The target was the DNA mismatch repair protein MutT from the Terrabacteria group, possibly a single domain of it.

Target sequence: MDTRVTGLLVEDGKVLLLDQDTDGPRRWSLPGGRVEEGEQLGDALVREMHEETGVEVEVGRLLYLCDHIVPEKNLHVVHITFEVRRLGGSLGEITEGLDSRPIRGVEFVKTGDLPHLGFSERFVQLIEDGFPGAGSYMGPKSAIGL

Starting minibinder sequence: SKQELLIPMVNSNVDYIREKAIKAAEKGDRELAEDVYYWPEELIEIALYDMEFAGITDEGFRSYILNYLENFRAEVQSILKDVLQ

Folding the sequences together gives this model.
Amino acid sequence: MDTRVTGLLVEDGKVLLLDQDTDGPRRWSLPGGRVEEGEQLGDALVREMHEETGVEVEVGRLLYLCDHIVPEKNLHVVHITFEVRRLGGSLGEITEGLDSRPIRGVEFVKTGDLPHLGFSERFVQLIEDGFPGAGSYMGPKSAIGL
Amino acid sequence: SKQELLIPMVNSNVDYIREKAIKAAEKGDRELAEDVYYWPEELIEIALYDMEFAGITDEGFRSYILNYLENFRAEVQSILKDVLQ
């Protein structure tokens, strides 16, 4: 079972996203990655945000948990998403050699445009509503359109 | 409208999945092909949840989306056939 942390960074009605190959059917994703052995969740998220986007962040409230199971591949991933705030850094300065999946781009996207990038209306509405019920287990990631 | 937002989401993911299926077939990439094989089913699940959440009750629209995605699933299976043999 793998644990992955992701960061929701919203500024001026825009969400920071990666254009990167993923393990699922959507091209664009929230920045984040695998929690390494001996690593706390917040530290993993700060590290991944810097590596993948060049942004230094402060970890805020827990927004949701979801998981994804593919029995045929013996795959079970827990996704844990936190709200993050920008402290500094250099947007787009991606650290070379992050993993085997190159990042094609790092962009702020208007929340209303997210469906055109493969995000569901449910996820858009959660962002726009400010995640009422933050910290909830929300079932399989498909249930929130991830 | 809620139906208007579902279509871009479906089309964006369909385009990405098809691109990856074609790439896997062209490169003979069995590992990628085994991953992509399951993605249309995941997209169907996402669409079902999203339609339920959005309160989309038009049975014609729901049937259209699901039939479209099932046909797409068959297309992906066909693209990946030789790599997965």

All structures were modelled, and the binding outcomes drawn from them were predictions rather than measurements.

## Variant 1: D50R

Computationally, the binder carrying D50R bound far less favorably than the starting design, which remained the baseline. On binder helix 2, D50 had rested against target S120 and hydrogen-bonded to the backbone of E121 and R122. With arginine, the binder could not be placed reliably. A long, positive side chain probably suited this spot beside target R122 poorly.

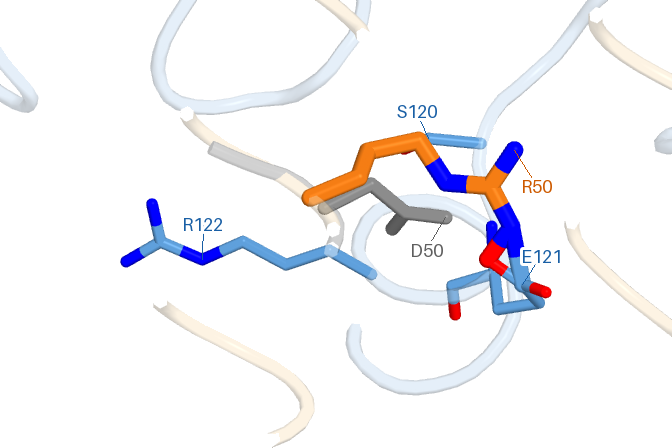
D50R beside target S120, E121 and R122, with the old side chain in gray, the new one in orange and target residues in blue. Throughout, dashed lines are the polar contacts of just the one model drawn; the text goes by what most predictions agree on, which may be fewer bonds.

## Variant 2: I17H/E45S/D50Q

I17H/E45S/D50Q made the binder's predicted binding much worse, and the baseline stood. Binder I17, on helix 1, had touched target P25, while E45, on helix 2, had hydrogen-bonded to target S142. No dependable pose emerged, so the damage could not be divided between these positions and the loss of charge at position 50.

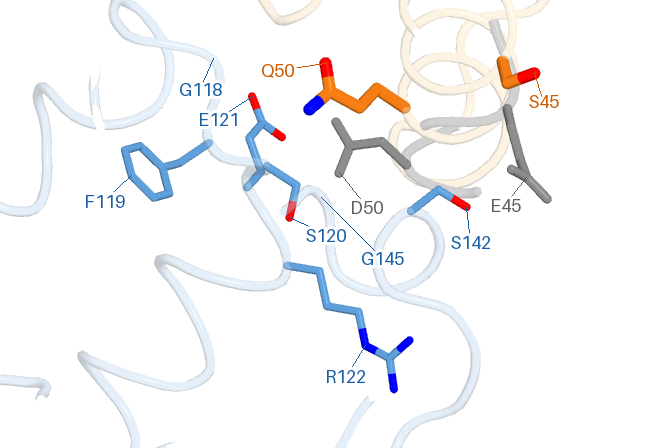
D50Q and E45S with target S120, E121, R122 and S142.

## Variant 3: P8A/N13Y/D50E

The main point about P8A/N13Y/D50E was that it left the modelled interaction about as strong as before. On helix 1, A8 touched target H116 but not P115, while the larger Y13 kept its bond to the target G118 backbone and reached P25 and R26. Binder E50 retained the backbone bonds but brought its charge near target E121. Gains and costs may have cancelled, and the set was not kept.

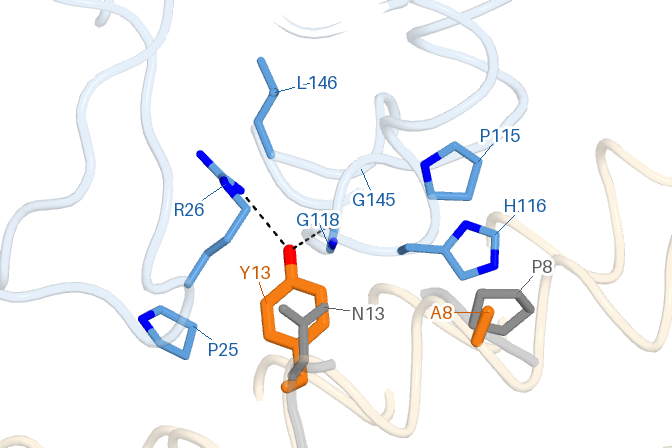
N13Y and P8A with target P25, R26, P115, H116 and G118.

## Variant 4: P8A

Introducing P8A alone raised predicted binding and set a new baseline. Proline had touched target P115 and H116, whereas alanine met only H116, and binder L5 lost contact with target E121. These losses did not explain the gain, though alanine may have favored a more regular helix 1. In variant 3, the other two swaps together had apparently offset this benefit.

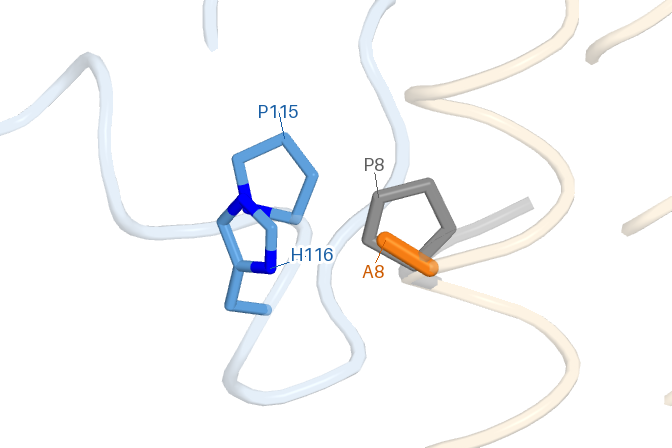
P8A beside target P115 and H116.

## Variant 5: I46N

The I46N variant was expected to leave the binder about as able to bind, and it was not adopted. This helix 2 position traded packing against target S142 for a hydrogen bond to R122. Binder D50 gained a salt bridge to that arginine, but binder E42 lost its hold on target H68, suggesting an even exchange.

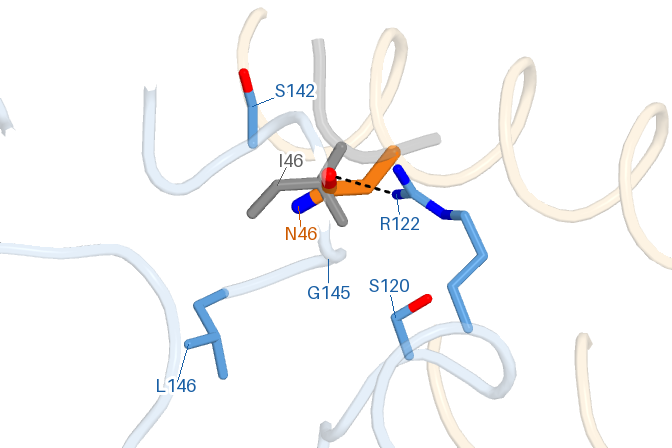
I46N with target S120, R122 and S142.

## Variant 6: M9G/Y16F/E45F

The prediction for M9G/Y16F/E45F was a large setback, and the baseline held. On helix 1, M9 had lain against target G118 and F119, whereas glycine only grazed P115 and G118. Binder F16 kept its ring packing but lacked the hydroxyl that had bonded to target D21. Position 45 made little contact before or after. The helix 1 losses seemed the likelier cause, though no swap was isolated.

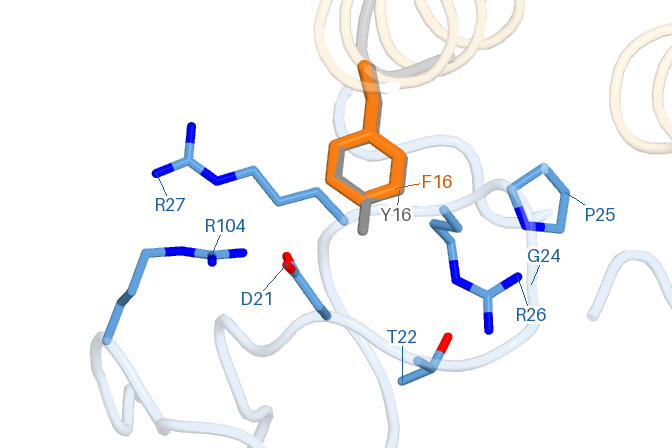
Y16F with target D21, P25, R26 and R27.

## Variant 7: S12A/D50E

In the model, the binder carrying S12A/D50E bound more favorably than the baseline and replaced it. On helix 1, S12 had hydrogen-bonded to the target backbone at H116 and G118, while alanine instead made a nonpolar contact with L117. Binder E50 lay against target S120 and E121 and kept the bond to the R122 backbone, and binder L5 regained target E121. Neither swap could be credited alone.

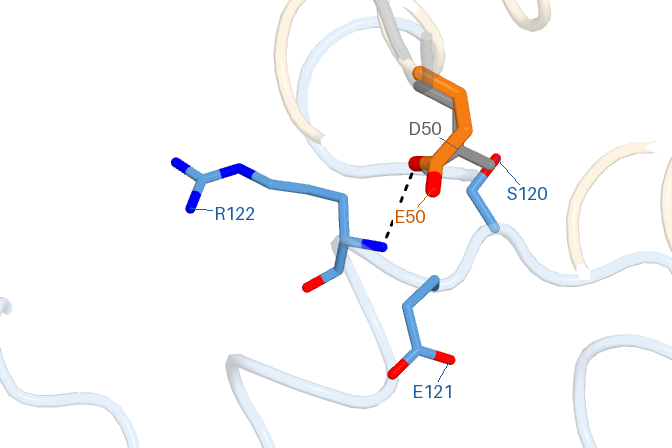
D50E beside target S120, E121 and R122.

## Variant 8: Y16E

Y16E made computed binding far worse and was dropped. The binder's tyrosine had spread across target P25, R26 and R27 while hydrogen-bonding to D21. Glutamate packed only against R27 and placed a negative charge near D21. Lost ring packing and repulsion probably both contributed.

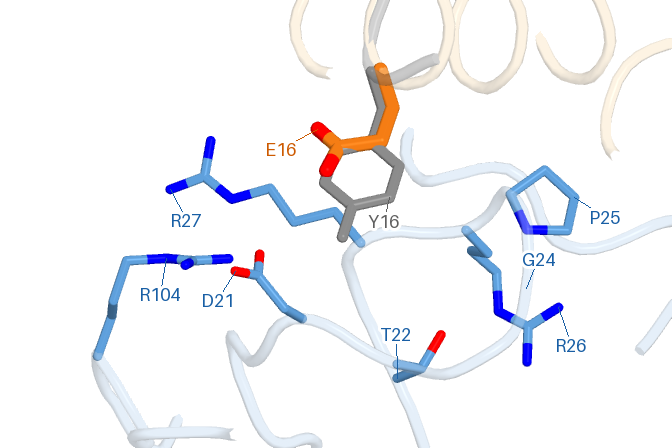
Y16E with target D21, P25, R26 and R27.

## Variant 9: D35N

The finding for D35N was that it left the predicted strength of the interaction essentially alone, so the baseline stayed. On helix 2, a salt bridge to target K73 became a hydrogen bond. A neutral polar partner apparently served that lysine about as well as a charged one.

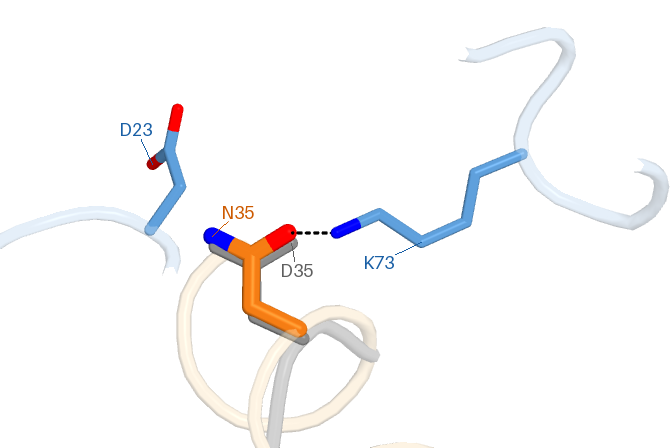
D35N near target D23 and K73.

## Variant 10: L5Y/E50R

Introducing L5Y/E50R sharply lowered predicted binding, and neither swap was kept. On helix 1, L5 had touched target P115 and E121, but this variant gave no trustworthy pose from which to read new contacts. The resemblance to variant 1 pointed to arginine at binder position 50, although L5Y could have contributed.

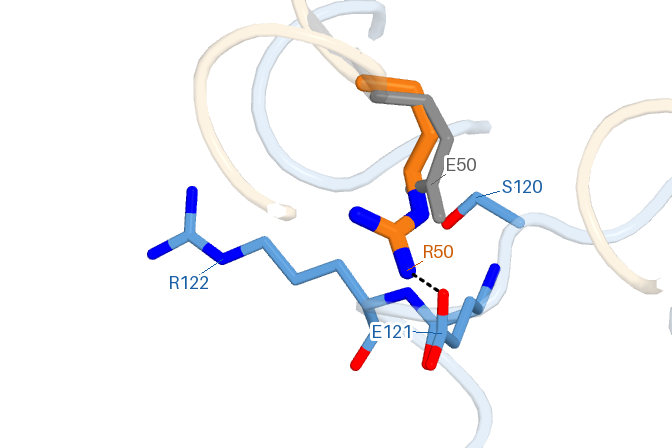
E50R beside target S120, E121 and R122.

## Variant 11: Y16W/F53K

The Y16W/F53K variant was predicted to leave the binder less able to bind, and it was set aside. Binder W16 still met target R26 and R27 but lost P25 and the hydrogen bond to D21. On helix 2, F53 had covered target E121, R122 and Q125, where lysine found no lasting contact. Either loss could have accounted for the decline.

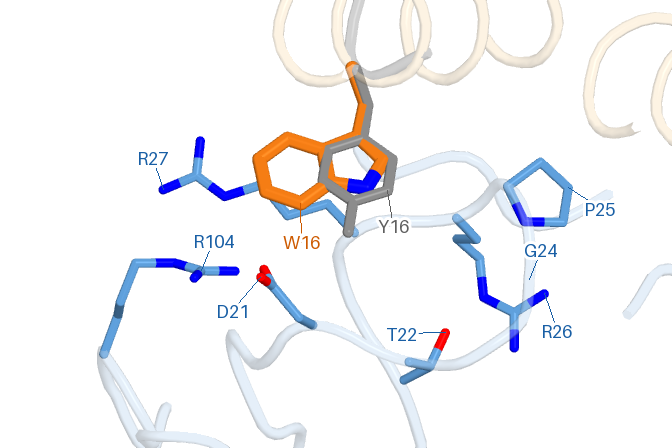
Y16W with target D21, P25, R26 and R27.

## Variant 12: L5Y/Y49F

The computed result for L5Y/Y49F was a setback, leaving the baseline unchanged. Binder Y5 touched the same target residues as leucine had. On helix 2, F49 kept target S142 and A143 but, without the hydroxyl, no longer reached P140. The charge of binder E50 also sat near target E121. These were plausible costs, but the two swaps were not separated.

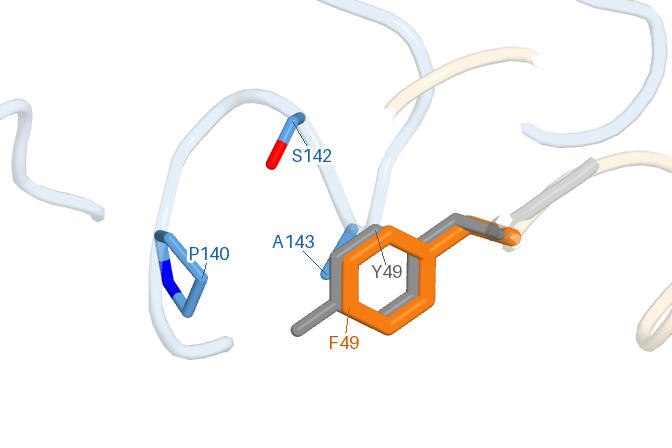
Y49F beside target P140, S142 and A143.

## Variant 13: A12G/E42T

Computationally, the binder carrying A12G/E42T bound less favorably than the baseline and was discarded. Glycine gave up the contact with target L117. On helix 2, the shorter T42 still touched target P25 but lost both packing and a hydrogen bond with H68. Binder M9 also slipped off target F119. Shortening either side chain may have loosened the fit.

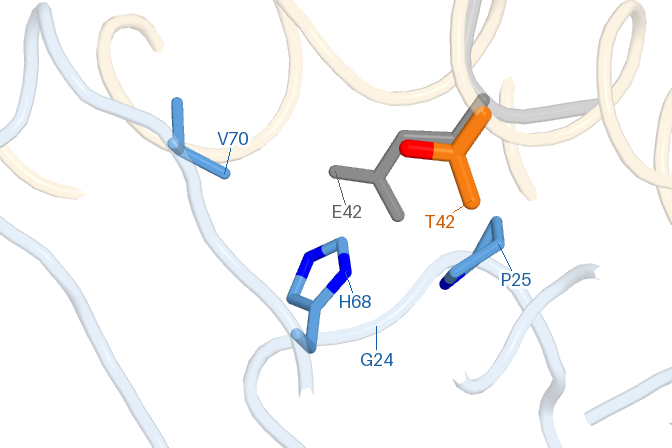
E42T with target G24, P25, H68 and V70.

## Variant 14: L48E

L48E made no appreciable difference to predicted binding and was not carried forward. Neither leucine nor glutamate at this helix 2 position stayed in contact with the target, which probably explained why a new charge mattered so little.

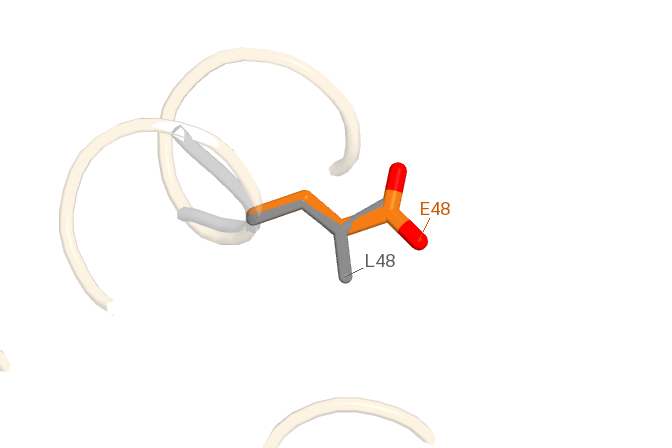
L48E, with no target residue close enough to be drawn.

## Variant 15: D35P

The point to note about D35P was that it left modelled binding much as it was, and the baseline stayed. Proline only brushed target K73, with which aspartate had formed a salt bridge. As in variant 9, that bridge looked dispensable, even when replaced by a residue that often disturbs helices.

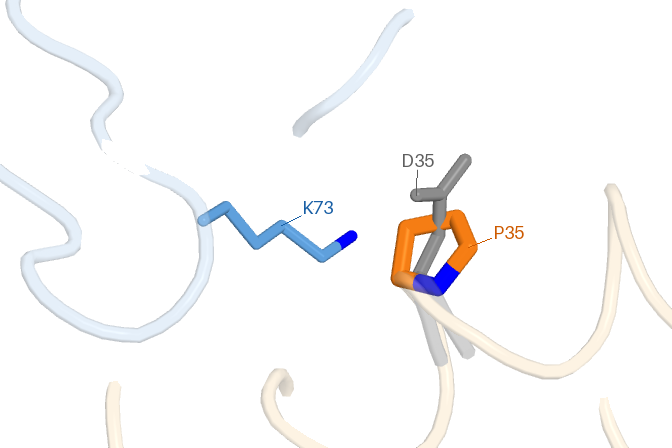
D35P beside target K73.

## Variant 16: I46R/Y49F/E50R

Introducing I46R/Y49F/E50R greatly lowered expected binding, and the set was rejected. The three original helix 2 residues had covered the target around S120 and S142, but the altered binder had no reliable placement. Every variant with R50 had now behaved this way, suggesting a poor match beside target R122, though the other swaps could not be cleared.

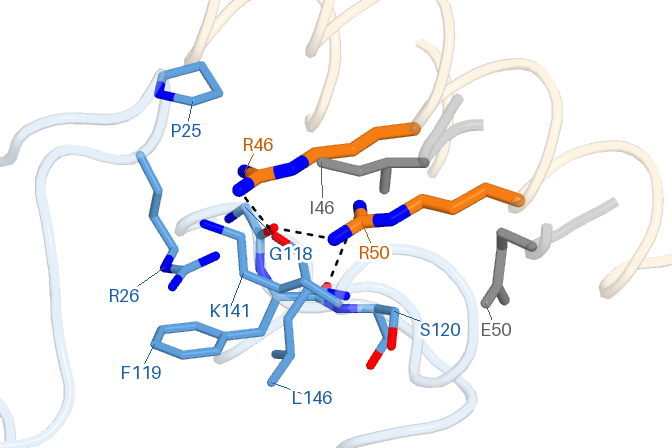
I46R and E50R with target G118, F119, S120, K141 and L146.

## Variant 17: E50G/F53Y

The E50G/F53Y variant was predicted to bind about as well as the baseline, which was retained. Binder G50 made no persistent contact, and Y53 touched target R122 and Q125 but not E121. The contacts did not explain why these losses were tolerated. At least alongside Y53, an acid at binder position 50 appeared unnecessary.

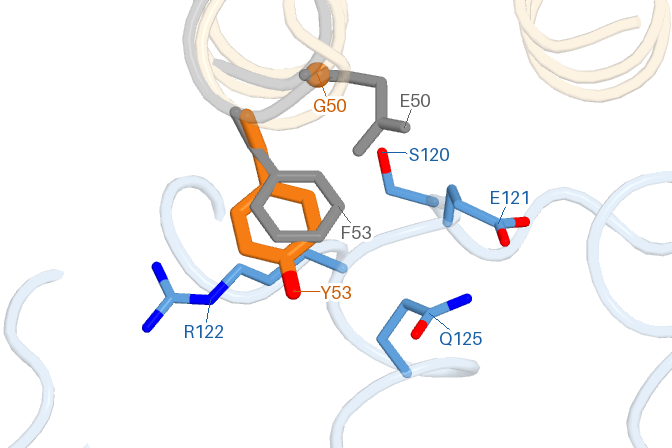
F53Y and E50G with target S120, E121, R122 and Q125.

## Variant 18: K23E/D35N/W39F

The prediction for K23E/D35N/W39F was an improvement, and all three swaps entered the baseline. On helix 2, F39 kept tryptophan's packing against target D23, G24 and P25 but lost its bond to the D23 backbone. Binder N35 hydrogen-bonded to target K73 and the T22 backbone, while binder E23, on helix 1, had no stable target contact, like the lysine before it.

D35N alone had been neutral, so the smaller ring may have let N35 settle closer to the target loop. No variant isolated that effect.

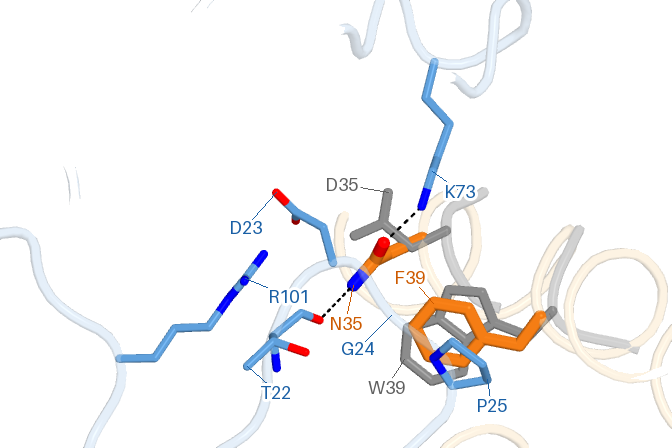
W39F and D35N with target T22, D23, G24, P25 and K73.

## Variant 19: Y16H

Y16H made the binder bind worse in the model and was not kept. Histidine preserved the hydrogen bond to target D21 and the contacts with R26 and R27, but lost P25. Binder N35 also lost its bond to target T22. The D21 bond thus seemed insufficient without tyrosine's fuller packing.

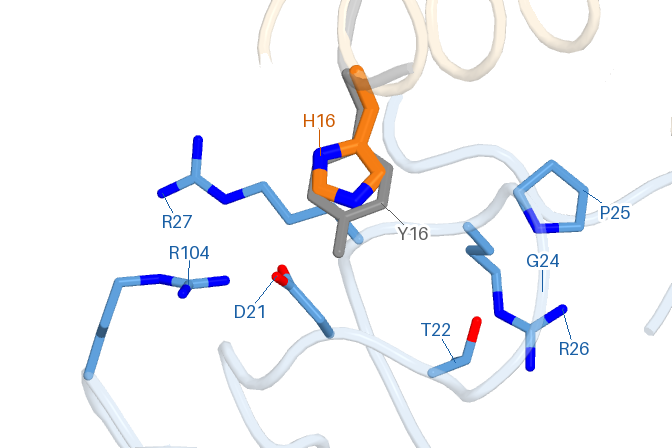
Y16H with target D21, P25, R26 and R27.

## Final design

The best design was variant 18, which carried P8A/S12A/K23E/D35N/W39F/D50E relative to the start. It was predicted to bind far better than the starting design, and its interface was modelled with confidence.

Final sequence: SKQELLIAMVNANVDYIREKAIEAAEKGDRELAENVYYFPEELIEIALYEMEFAGITDEGFRSYILNYLENFRAEVQSILKDVLQ

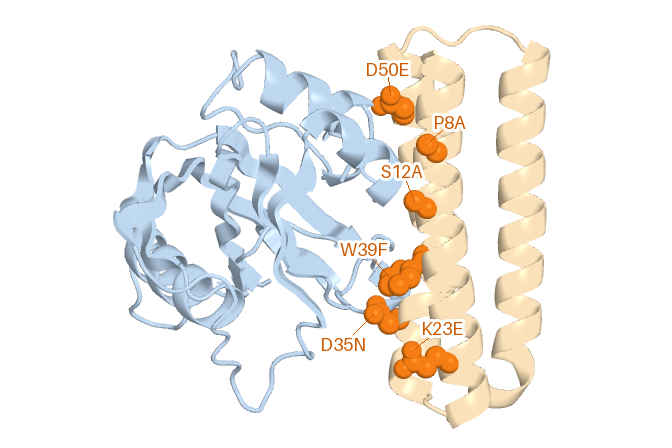
The whole final complex, with the target in pale blue, the binder in pale orange and side chains that differ from the start as orange spheres.

## What the target wanted

On binder helix 1, the predictions favored tyrosine at position 16, which combined packing across target P25 to R27 with a hydrogen bond to D21. Every variant that replaced it fared worse. Facing target P115 to F119, they favored alanine over proline at position 8 and, on evidence from combined swaps, a long hydrophobic M9 and a small nonpolar A12.

On helix 2, the favored set was F39 against target D23 to P25, a polar N35 near target T22 and K73, and E42 reaching target H68. Aromatic Y49 and F53 covered the target around S142 and R122, respectively. These preferences also came from combined swaps. Binder positions 35, 46 and 48 tolerated the single changes tried, and position 50 accepted either acid, or glycine alongside Y53.

The predictions most clearly disfavored arginine at binder position 50 and glutamate at position 16. Less certainly, they argued against glycine at 9 or 12, threonine at 42, phenylalanine at 49 and lysine at 53.